The target is a bacterial Rop family plasmid primer RNA-binding protein.

Target sequence: METEDTKAKLKKLNAQATGLKMDLHDLAEDLPTGWERIREVAEKTYQAYHDLDALRKQMAEADG

Starting antibody Fv, numbered sequentially along each chain: VH: EVKLEESGGGLVQPGGSMKLSCAASGFTFSDARMNWVRQSPEKGLEWVAEIRTKEDNYAIYYAESVKERFTILRDDSKSSVYLQMNSLRAEDTGIYYCSRNPYNPDTGDYNILDVWGAGTTVTVSS VL: DIQMTQSPTSLSASVGETVTITCRTSENIEEMLTWYQQKQGKSPQVLVYNADILEDGVPSRFSGSGSGTQYSLKINSLQPEDFGTYYCQHLYGTPYTFGGGTKLEIK

Here is the predicted structure of the unmutated complex.
């Protein structure tokens, strides 16, 4: 069903976003080492949370 | 077949030094984050250190209990990770496991220590 | 550091019973939790990762659940080969701390 496929997609996006959040956190803890990667990691993290938020809004609209 | 094999353990006096090795095969070693985990009857399982990949500028993280005494190293050309242990204490006695973290943020792979070696025993005793 | 509180510390149960082991965390770990089984003399083996995903080759009588700060491993219809020690671990940023373990003895 579309709802079960959407739940599986949400689970994967959430795991990806959480992993990137923790990569960003760990990068910050190691600064100044790795400062060259700040923009790259932040952009990936932003995109993951943007996609996660979009999917959650889509699911809330379908429930409504 | 993904395989990890630790070596280099043995008996050492307090204050001494020892270097552990872990040889890897069956996967693209340079893409994997590599970890050491140790085990003792008193403390159970205890994560020790992680060394990350070239993409992560080889970032290294240690448990507080071993920081400044242990050094994790990798040699991607030999598909190997090492643990240099200095200023050893009785509390460092245990079985040391090497483990792989296949995490890749680009593909959505999970953070997991999915493959473990059989371990190598370190005994720190007078 | 995220504290991992595993209970019970030890457990005796009969073949055929259902048992549940819990792992509580001091912070939300967003389901980044792995359950391991360790048989005596062997390295740990993954049972469940990301809180509820069963590792390939693990019997379906094992299942994981939970979210936030509370997680459980359930073993239905306990078998003699399930004797051993069980550990939880979070992988929500370093340090990747483990629970204290649960020793499961079969009556």
């Amino acid at each position: 069903m579309e709802t079960e496929d959407t739940k599986a997609k949400l689970k994967k996006l959430n795991a990806q976003a959480t992993g990137l959040k923790m990569d960003l956190h760990d990068l910050a803890e190691d600064l100044p080492t790795g400062w060259e990667r700040i923009r790259e990691v932040a952009e990936k993290t932003y995109q993951a949370y943007h996609d996660l938020d979009a999917l959650r809004k889509q699911m809330a609209e379908a429930d409504g | 077949e993904v395989k990890l094999e630790e070596s280099g353990g043995g008996l050492v006096q307090p204050g001494g030094s020892m270097k552990l090795s872990c040889a890897a095969s069956g996967f693209t070693f340079s893409d994997a984050r590599m970890n050491w985990v140790r085990q003792s009857p008193e403390k159970g399982l205890e994560w020790v250190a992680e060394i990350r990949t070239k993409e992560d500028n080889y970032a290294i993280y240690y448990a507080e209990s071993v920081k400044e005494r242990f050094t994790i190293l990798r040699d991607d050309s030999k598909s190997s990770v090492y643990l240099q242990m200095n200023s050893l204490r009785a509390e460092d006695t245990g079985i040391y496991y090497c483990s792989r973290n296949p995490y890749n943020p680009d593909t959505g792979d999970y953070n997991i220590l999915d493959v473990w070696g059989a371990g190598t025993t370190v005994t720190v005793s007078s | 550091d995220i504290q991992m509180t595993q209970s019970p510390t030890s457990l005796s149960a009969s073949v055929g019973e259902t048992v549940t082991i819990t792992c509580r965390t001091s912070e939300n770990i967003e389901e980044m939790l792995t359950w391991y089984q360790q048989k005596q003399g062997k390295s740990p083996q993954v049972l469940v990762y990301n809180a509820d995903i069963l590792e390939d080759g693990v019997p379906s009588r094992f299942s994981g659940s939970g979210s936030g700060t509370q997680y459980s491993l359930k073993i239905n219809s306990l078998q003699p080969e399930d004797f051993g020690t069980y550990y939880c671990q979070h992988l929500y940023g370093t340090p990747y701390t483990f629970g204290g373990g649960t020793k499961l003895e079969i009556k």

All structures here are computer models, and every binding outcome is a prediction drawn from them rather than a measurement.

The first variant combines heavy-chain Pro105Tyr with light-chain Asp52Tyr, and predicted affinity falls. In the starting design, Pro105 in CDR-H3 rests against target Leu20 and makes a backbone hydrogen bond to target Gln16, while Asp52 in CDR-L2 forms a salt bridge with target Lys11. Tyrosine lacks both proline's backbone constraint and aspartate's charge. The variant has no reliable pose, so either loss could be responsible.

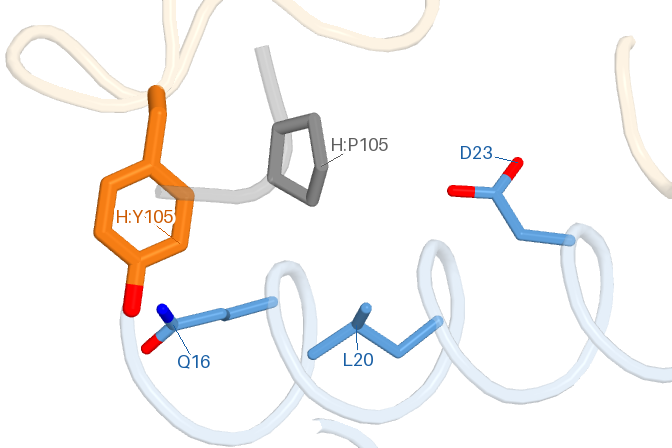
Heavy-chain Pro105Tyr, overlaid on the earlier pose near target Gln16, Leu20 and Asp23, with the old side chain gray, the new one orange and target residues blue. Each close-up shows one of several predicted models, with close polar atoms joined by dashes; some don't hold up in repeat predictions, and the text doesn't count them.

With heavy-chain Asp106Pro and light-chain Gly93Val, predicted affinity decreases. Asp106 in CDR-H3 only grazes target Gln16 and Lys44, and Gly93 in CDR-L3 only grazes target Met22 and Asp26. These faint contacts do not explain the result, and the new pose is uncertain. Proline and branched valine both restrict the backbone, which might alter loop shape.

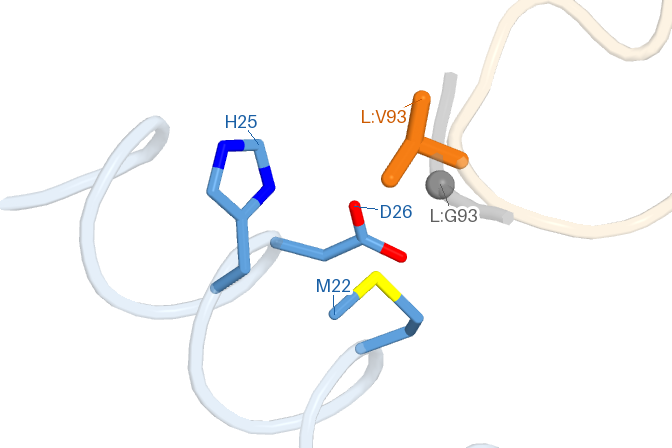
Light-chain Gly93Val beside target Met22, His25 and Asp26.

Heavy-chain Arg33Leu/Asp56Asn with light-chain Ile53Val lowers predicted affinity. Arg33 in CDR-H1 normally pairs with target Asp23, Asp56 in CDR-H2 pairs with target Arg37, and Ile53 in CDR-L2 lies against target Lys11. The heavy-chain swaps neutralize the binder's side of those salt bridges, a plausible cost, although no dependable model emerges to confirm it.

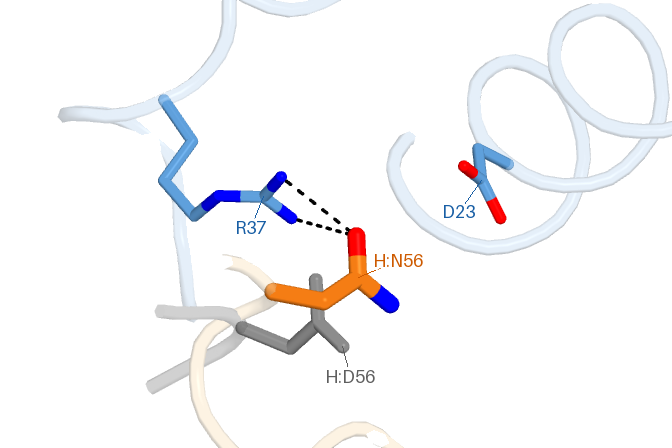
Heavy-chain Asp56Asn near target Asp23 and Arg37.

Predicted affinity falls for heavy-chain Arg52His/Tyr110Trp with light-chain Asp52Glu. In the starting design, heavy-chain Arg52 in CDR-H2 forms salt bridges with target Asp23 and Asp26, and Tyr110 in CDR-H3 sits on target Ala15. Histidine is shorter than arginine and mostly neutral, tryptophan adds bulk, and glutamate extends the acid that faces target Lys11. With the pose unresolved, no single swap can be blamed.

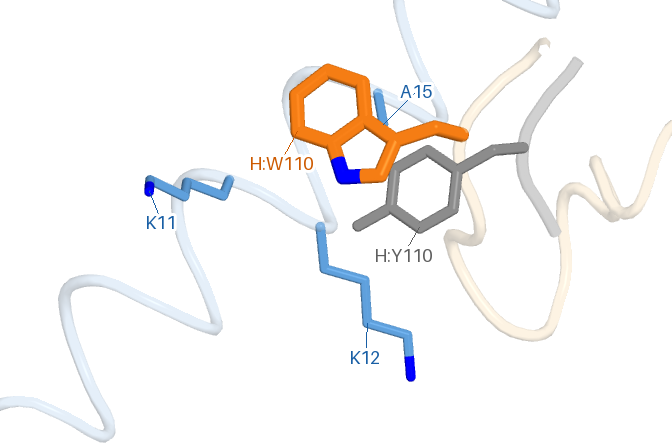
Heavy-chain Tyr110Trp near target Lys11, Lys12 and Ala15.

Heavy-chain Arg52Leu/Asp106Lys with light-chain Tyr92Val makes predicted affinity fall sharply. Tyr92 in CDR-L3 covers target Thr18 and Met22 and hydrogen-bonds to target Lys21, whereas valine has neither its reach nor its hydroxyl. Leucine cannot make Arg52's salt bridges, and Lys106 brings a positive charge toward target Lys44. These are possible causes only, since the complex cannot be modeled reliably.

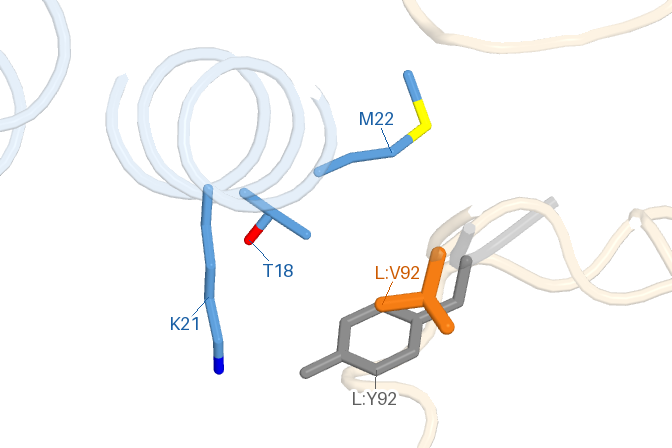
Light-chain Tyr92Val near target Thr18, Lys21 and Met22.

With heavy-chain Asn57Ser and light-chain Gly93Ser, predicted affinity rises. Asn57 in CDR-H2 lies against target Arg37, which the smaller serine merely brushes. Ser93, like the glycine before it, has only slight contact with target Met22. Neither position gains an obvious interaction, so the contacts leave the increase unexplained. Both swaps are carried forward, and this variant becomes the working design.

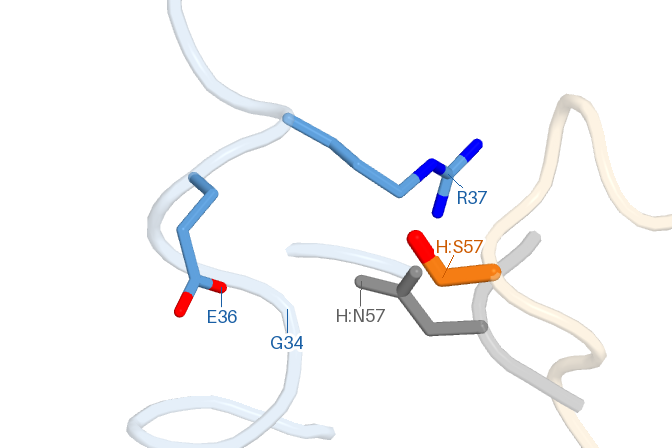
Heavy-chain Asn57Ser near target Gly34, Glu36 and Arg37.

A large decrease in predicted affinity follows heavy-chain Pro105Gly with light-chain Glu30Ile. In the working design, Glu30 in CDR-L1 rests on and hydrogen-bonds to target Thr18, and forms a salt bridge with target Lys21. Isoleucine can offer only nonpolar contact there. Glycine, meanwhile, removes the proline ring that meets target Leu20 and may loosen CDR-H3. No trustworthy pose is available to separate these effects.

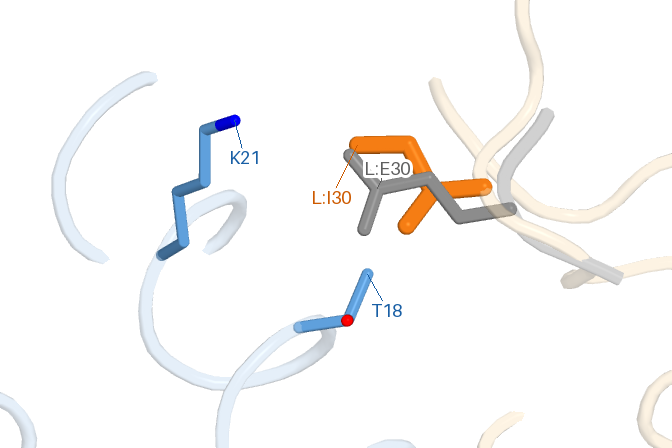
Light-chain Glu30Ile beside target Thr18 and Lys21.

Heavy-chain Glu55Leu/Tyr110Thr with light-chain Tyr92Asp brings a steep fall in predicted affinity. Glu55 in CDR-H2 has mixed surroundings, pairing with target Lys44 but sitting close to the similarly charged target Glu40. Tyr110 now lies against target Lys12 and Ala15, and Tyr92 against target Thr18 and Met22. The variant's pose is uncertain, but replacing broad aromatic rings with short polar side chains probably sacrifices useful packing.

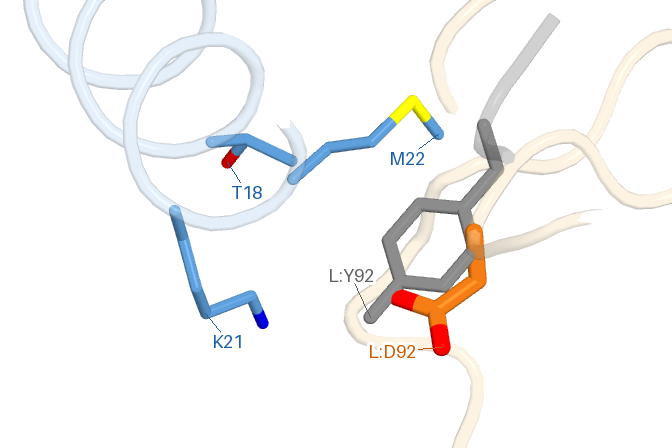
Light-chain Tyr92Asp near target Thr18, Lys21 and Met22.

Predicted affinity decreases greatly with heavy-chain Asp106His/Tyr110Glu. In the working design, Asp106 reaches target Lys44 through a salt bridge that histidine cannot reproduce. Glutamate at 110 might seem a good match for target Lys12, but it gives up the ring that covers both that lysine and target Ala15. The model is too uncertain to show whether any new charge pair forms.

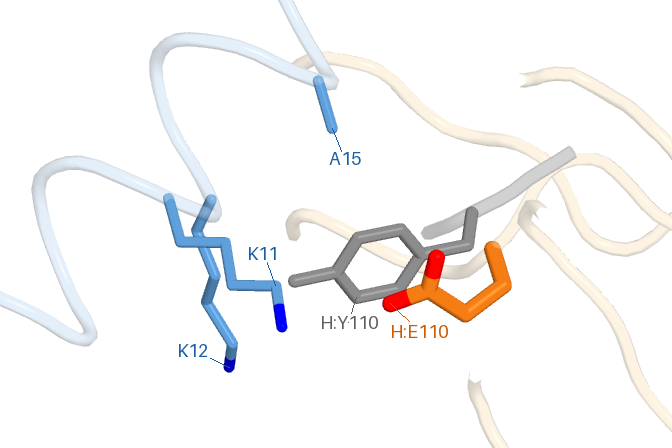
Heavy-chain Tyr110Glu near target Lys11, Lys12 and Ala15.

For heavy-chain Arg52Lys/Asp56Gln, predicted affinity falls a long way. Lys52 keeps the salt bridge to target Asp26 but loses the one to target Asp23, and neutral Gln56 rests against target Arg37 without pairing charges. Elsewhere, heavy-chain Tyr103 loses its hydrogen bond to target Asp23, and Tyr110 its packing on target Lys12. Chemically mild swaps thus seem able to disturb a wider network, here with little in return.

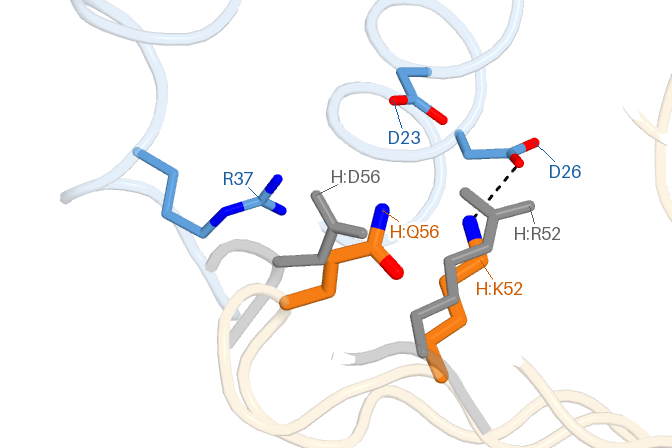
Heavy-chain Arg52Lys/Asp56Gln with target Asp23, Asp26 and Arg37.

Heavy-chain Ser57Thr with light-chain Asp52Val decreases predicted affinity. Threonine restores packing against target Arg37, but valine gives up the salt bridge to target Lys11 and scarcely reaches it. Heavy-chain Tyr103 also loses a hydrogen bond to the backbone of target Gly19. The lost polar interactions may outweigh the added packing.

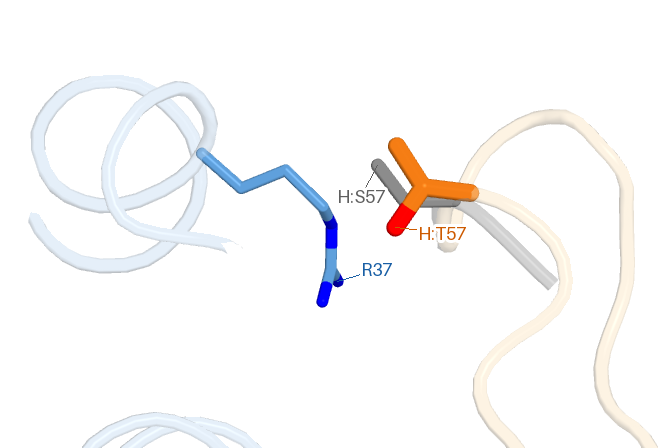
Heavy-chain Ser57Thr beside target Arg37.

With heavy-chain Arg33Tyr/Arg52Ala/Thr107Ser, predicted affinity falls steeply. Thr107 in CDR-H3 only skims target Lys12, whereas the arginines supply the positive charge facing target Asp23 and Asp26. Removing both together may leave that acidic patch poorly compensated, though there is no reliable pose to check this against.

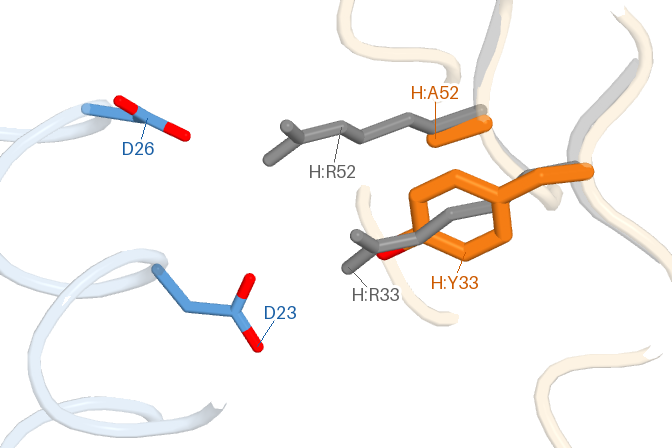
Heavy-chain Arg33Tyr/Arg52Ala, overlaid on the earlier pose near target Asp23 and Asp26.

Heavy-chain Gly108Glu with light-chain Glu30Ala produces a large decrease in predicted affinity. Gly108 in CDR-H3 makes only glancing contact with target Lys12, and a glutamate there could restrict the loop. Alanine at 30 cannot hydrogen-bond to target Thr18 or pair with target Lys21. The pose is again unresolved. Both variants lacking Glu30 fare poorly, which suggests that it matters, but each also alters CDR-H3.

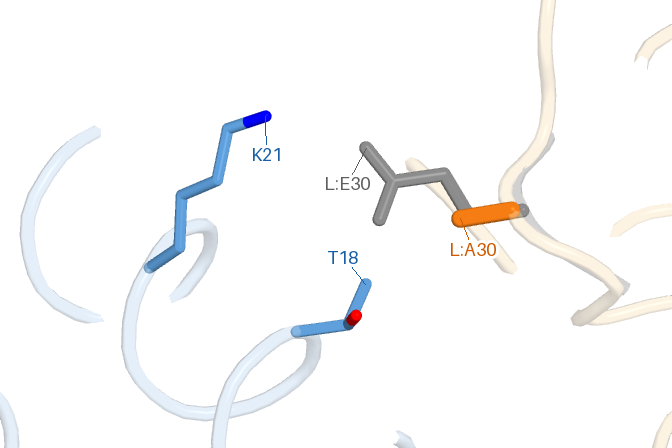
Light-chain Glu30Ala beside target Thr18 and Lys21.

Predicted affinity increases with heavy-chain Asp56Glu and light-chain Ile53Asp/Ser93Tyr. Asp53 replaces nonpolar contact with a salt bridge to target Lys11. Tyr93 lies against target Met22 and His25, surface that serine left largely unused, and neighboring light-chain Thr94 now packs against and hydrogen-bonds to target Asp26.

Glu56 is more ambiguous: it trades the salt bridge with target Arg37 for a backbone hydrogen bond and approaches the negative charge of target Asp23. Heavy-chain Tyr103 also loses its bond to the backbone of target Gly19, and Tyr110 its packing on target Lys12. The light-chain gains plausibly outweigh these costs, though no swap is tested alone. All three enter the working design.

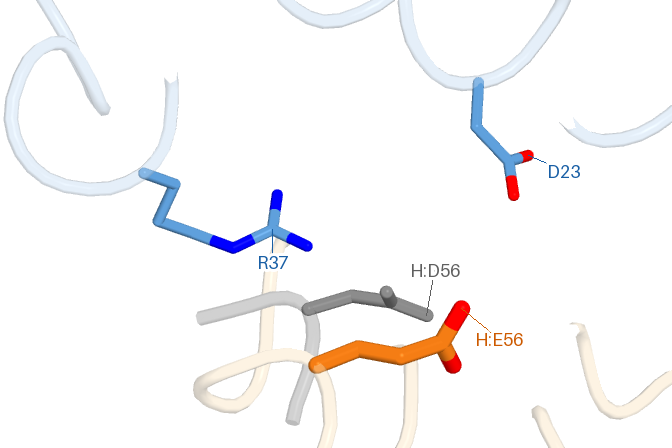
Heavy-chain Asp56Glu near target Asp23 and Arg37.

Heavy-chain Arg52His/Asp109Gly raises predicted affinity. His52 abandons the salt bridges to target Asp23 and Asp26, keeping only a faint contact with Asp23. In CDR-H3, Asp109 brushes target Lys12, while glycine makes no consistent contact. Heavy-chain Ala59 gains packing against target Arg37, and Tyr103 gains a hydrogen bond to the backbone of target Gln16 but loses one to target Asp23. Light-chain Glu30 loses its hydrogen bond to target Thr18.

These contacts do not readily explain the rise. They do show that Arg52 is dispensable in this setting, perhaps because light-chain Thr94 now engages target Asp26. The earlier variant containing Arg52His had different companion swaps and a different background. The working design takes on both swaps.

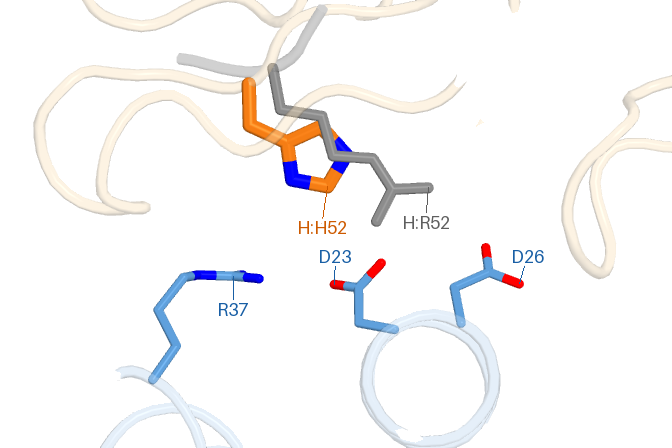
Heavy-chain Arg52His near target Asp23, Asp26 and Arg37.

With heavy-chain Glu55Ala/Thr107Gly, predicted affinity is essentially unchanged. By now Glu55 only grazes target Glu40 and Lys44, as does alanine. Thr107 skims target Gln16, and glycine makes similarly faint contact with target Lys12 and Gln16. Both side chains appear to contribute little in this pose, and neither swap is kept.

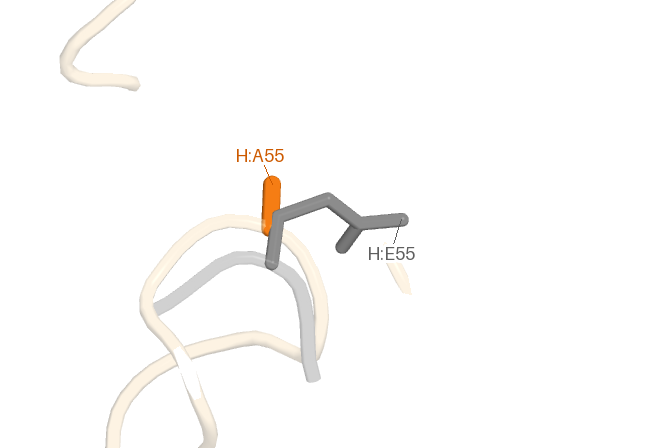
Heavy-chain Glu55Ala, with no target residue close enough to be drawn.

The best design overall carries heavy-chain Arg52His/Asp56Glu/Asn57Ser/Asp109Gly and light-chain Ile53Asp/Gly93Tyr. Its predicted affinity is far higher than that of the starting design, and its interface is modeled with moderate confidence.

Final sequence: VH: EVKLEESGGGLVQPGGSMKLSCAASGFTFSDARMNWVRQSPEKGLEWVAEIHTKEESYAIYYAESVKERFTILRDDSKSSVYLQMNSLRAEDTGIYYCSRNPYNPDTGGYNILDVWGAGTTVTVSS VL: DIQMTQSPTSLSASVGETVTITCRTSENIEEMLTWYQQKQGKSPQVLVYNADDLEDGVPSRFSGSGSGTQYSLKINSLQPEDFGTYYCQHLYYTPYTFGGGTKLEIK

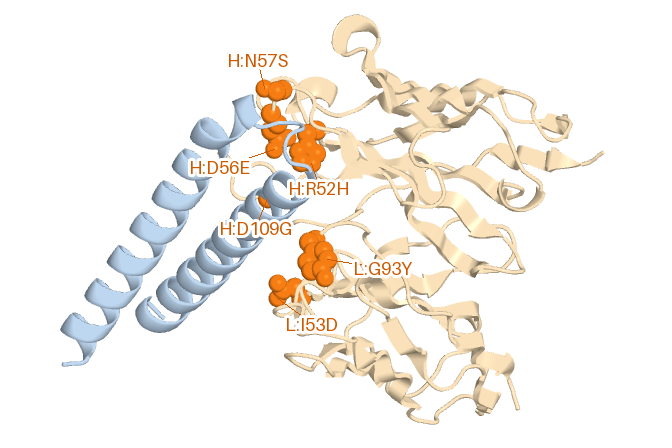
The whole final complex, with the target pale blue, the binder pale orange and side chains that differ from the start as orange spheres.

On this helical face, the predictions favor matching the target's charges while covering the surface between them. Acids at light-chain 52 and 53 meet target Lys11, light-chain Glu30 meets target Lys21, and heavy-chain Arg33 meets target Asp23. Target Asp26 is served by hydrogen bonds from light-chain Thr94 and packing from heavy-chain Tyr61, so heavy-chain 52 need not be arginine. Near target Arg37, small heavy-chain Ser57 and Ala59 provide packing, and the favored designs keep an acid at heavy-chain 56, even without a salt bridge.

For the remaining surface, the predictions favor rings. Light-chain Tyr92 and Tyr93 cover target Thr18, Met22 and His25, helped at Thr18 by light-chain Met32. Heavy-chain Tyr110 covers target Ala15, Pro105 meets target Leu20, and Tyr103 lies over target Gly19 while hydrogen-bonding to the helix backbone.

The predictions disfavor neutralizing light-chain Glu30 or Asp52, or heavy-chain Arg33 or Asp56. They also disfavor shrinking light-chain Tyr92 and replacing heavy-chain Pro105, Asp106 or Tyr110. Because every variant combines swaps, these preferences remain inferences about individual positions, and each may depend on the rest of the design.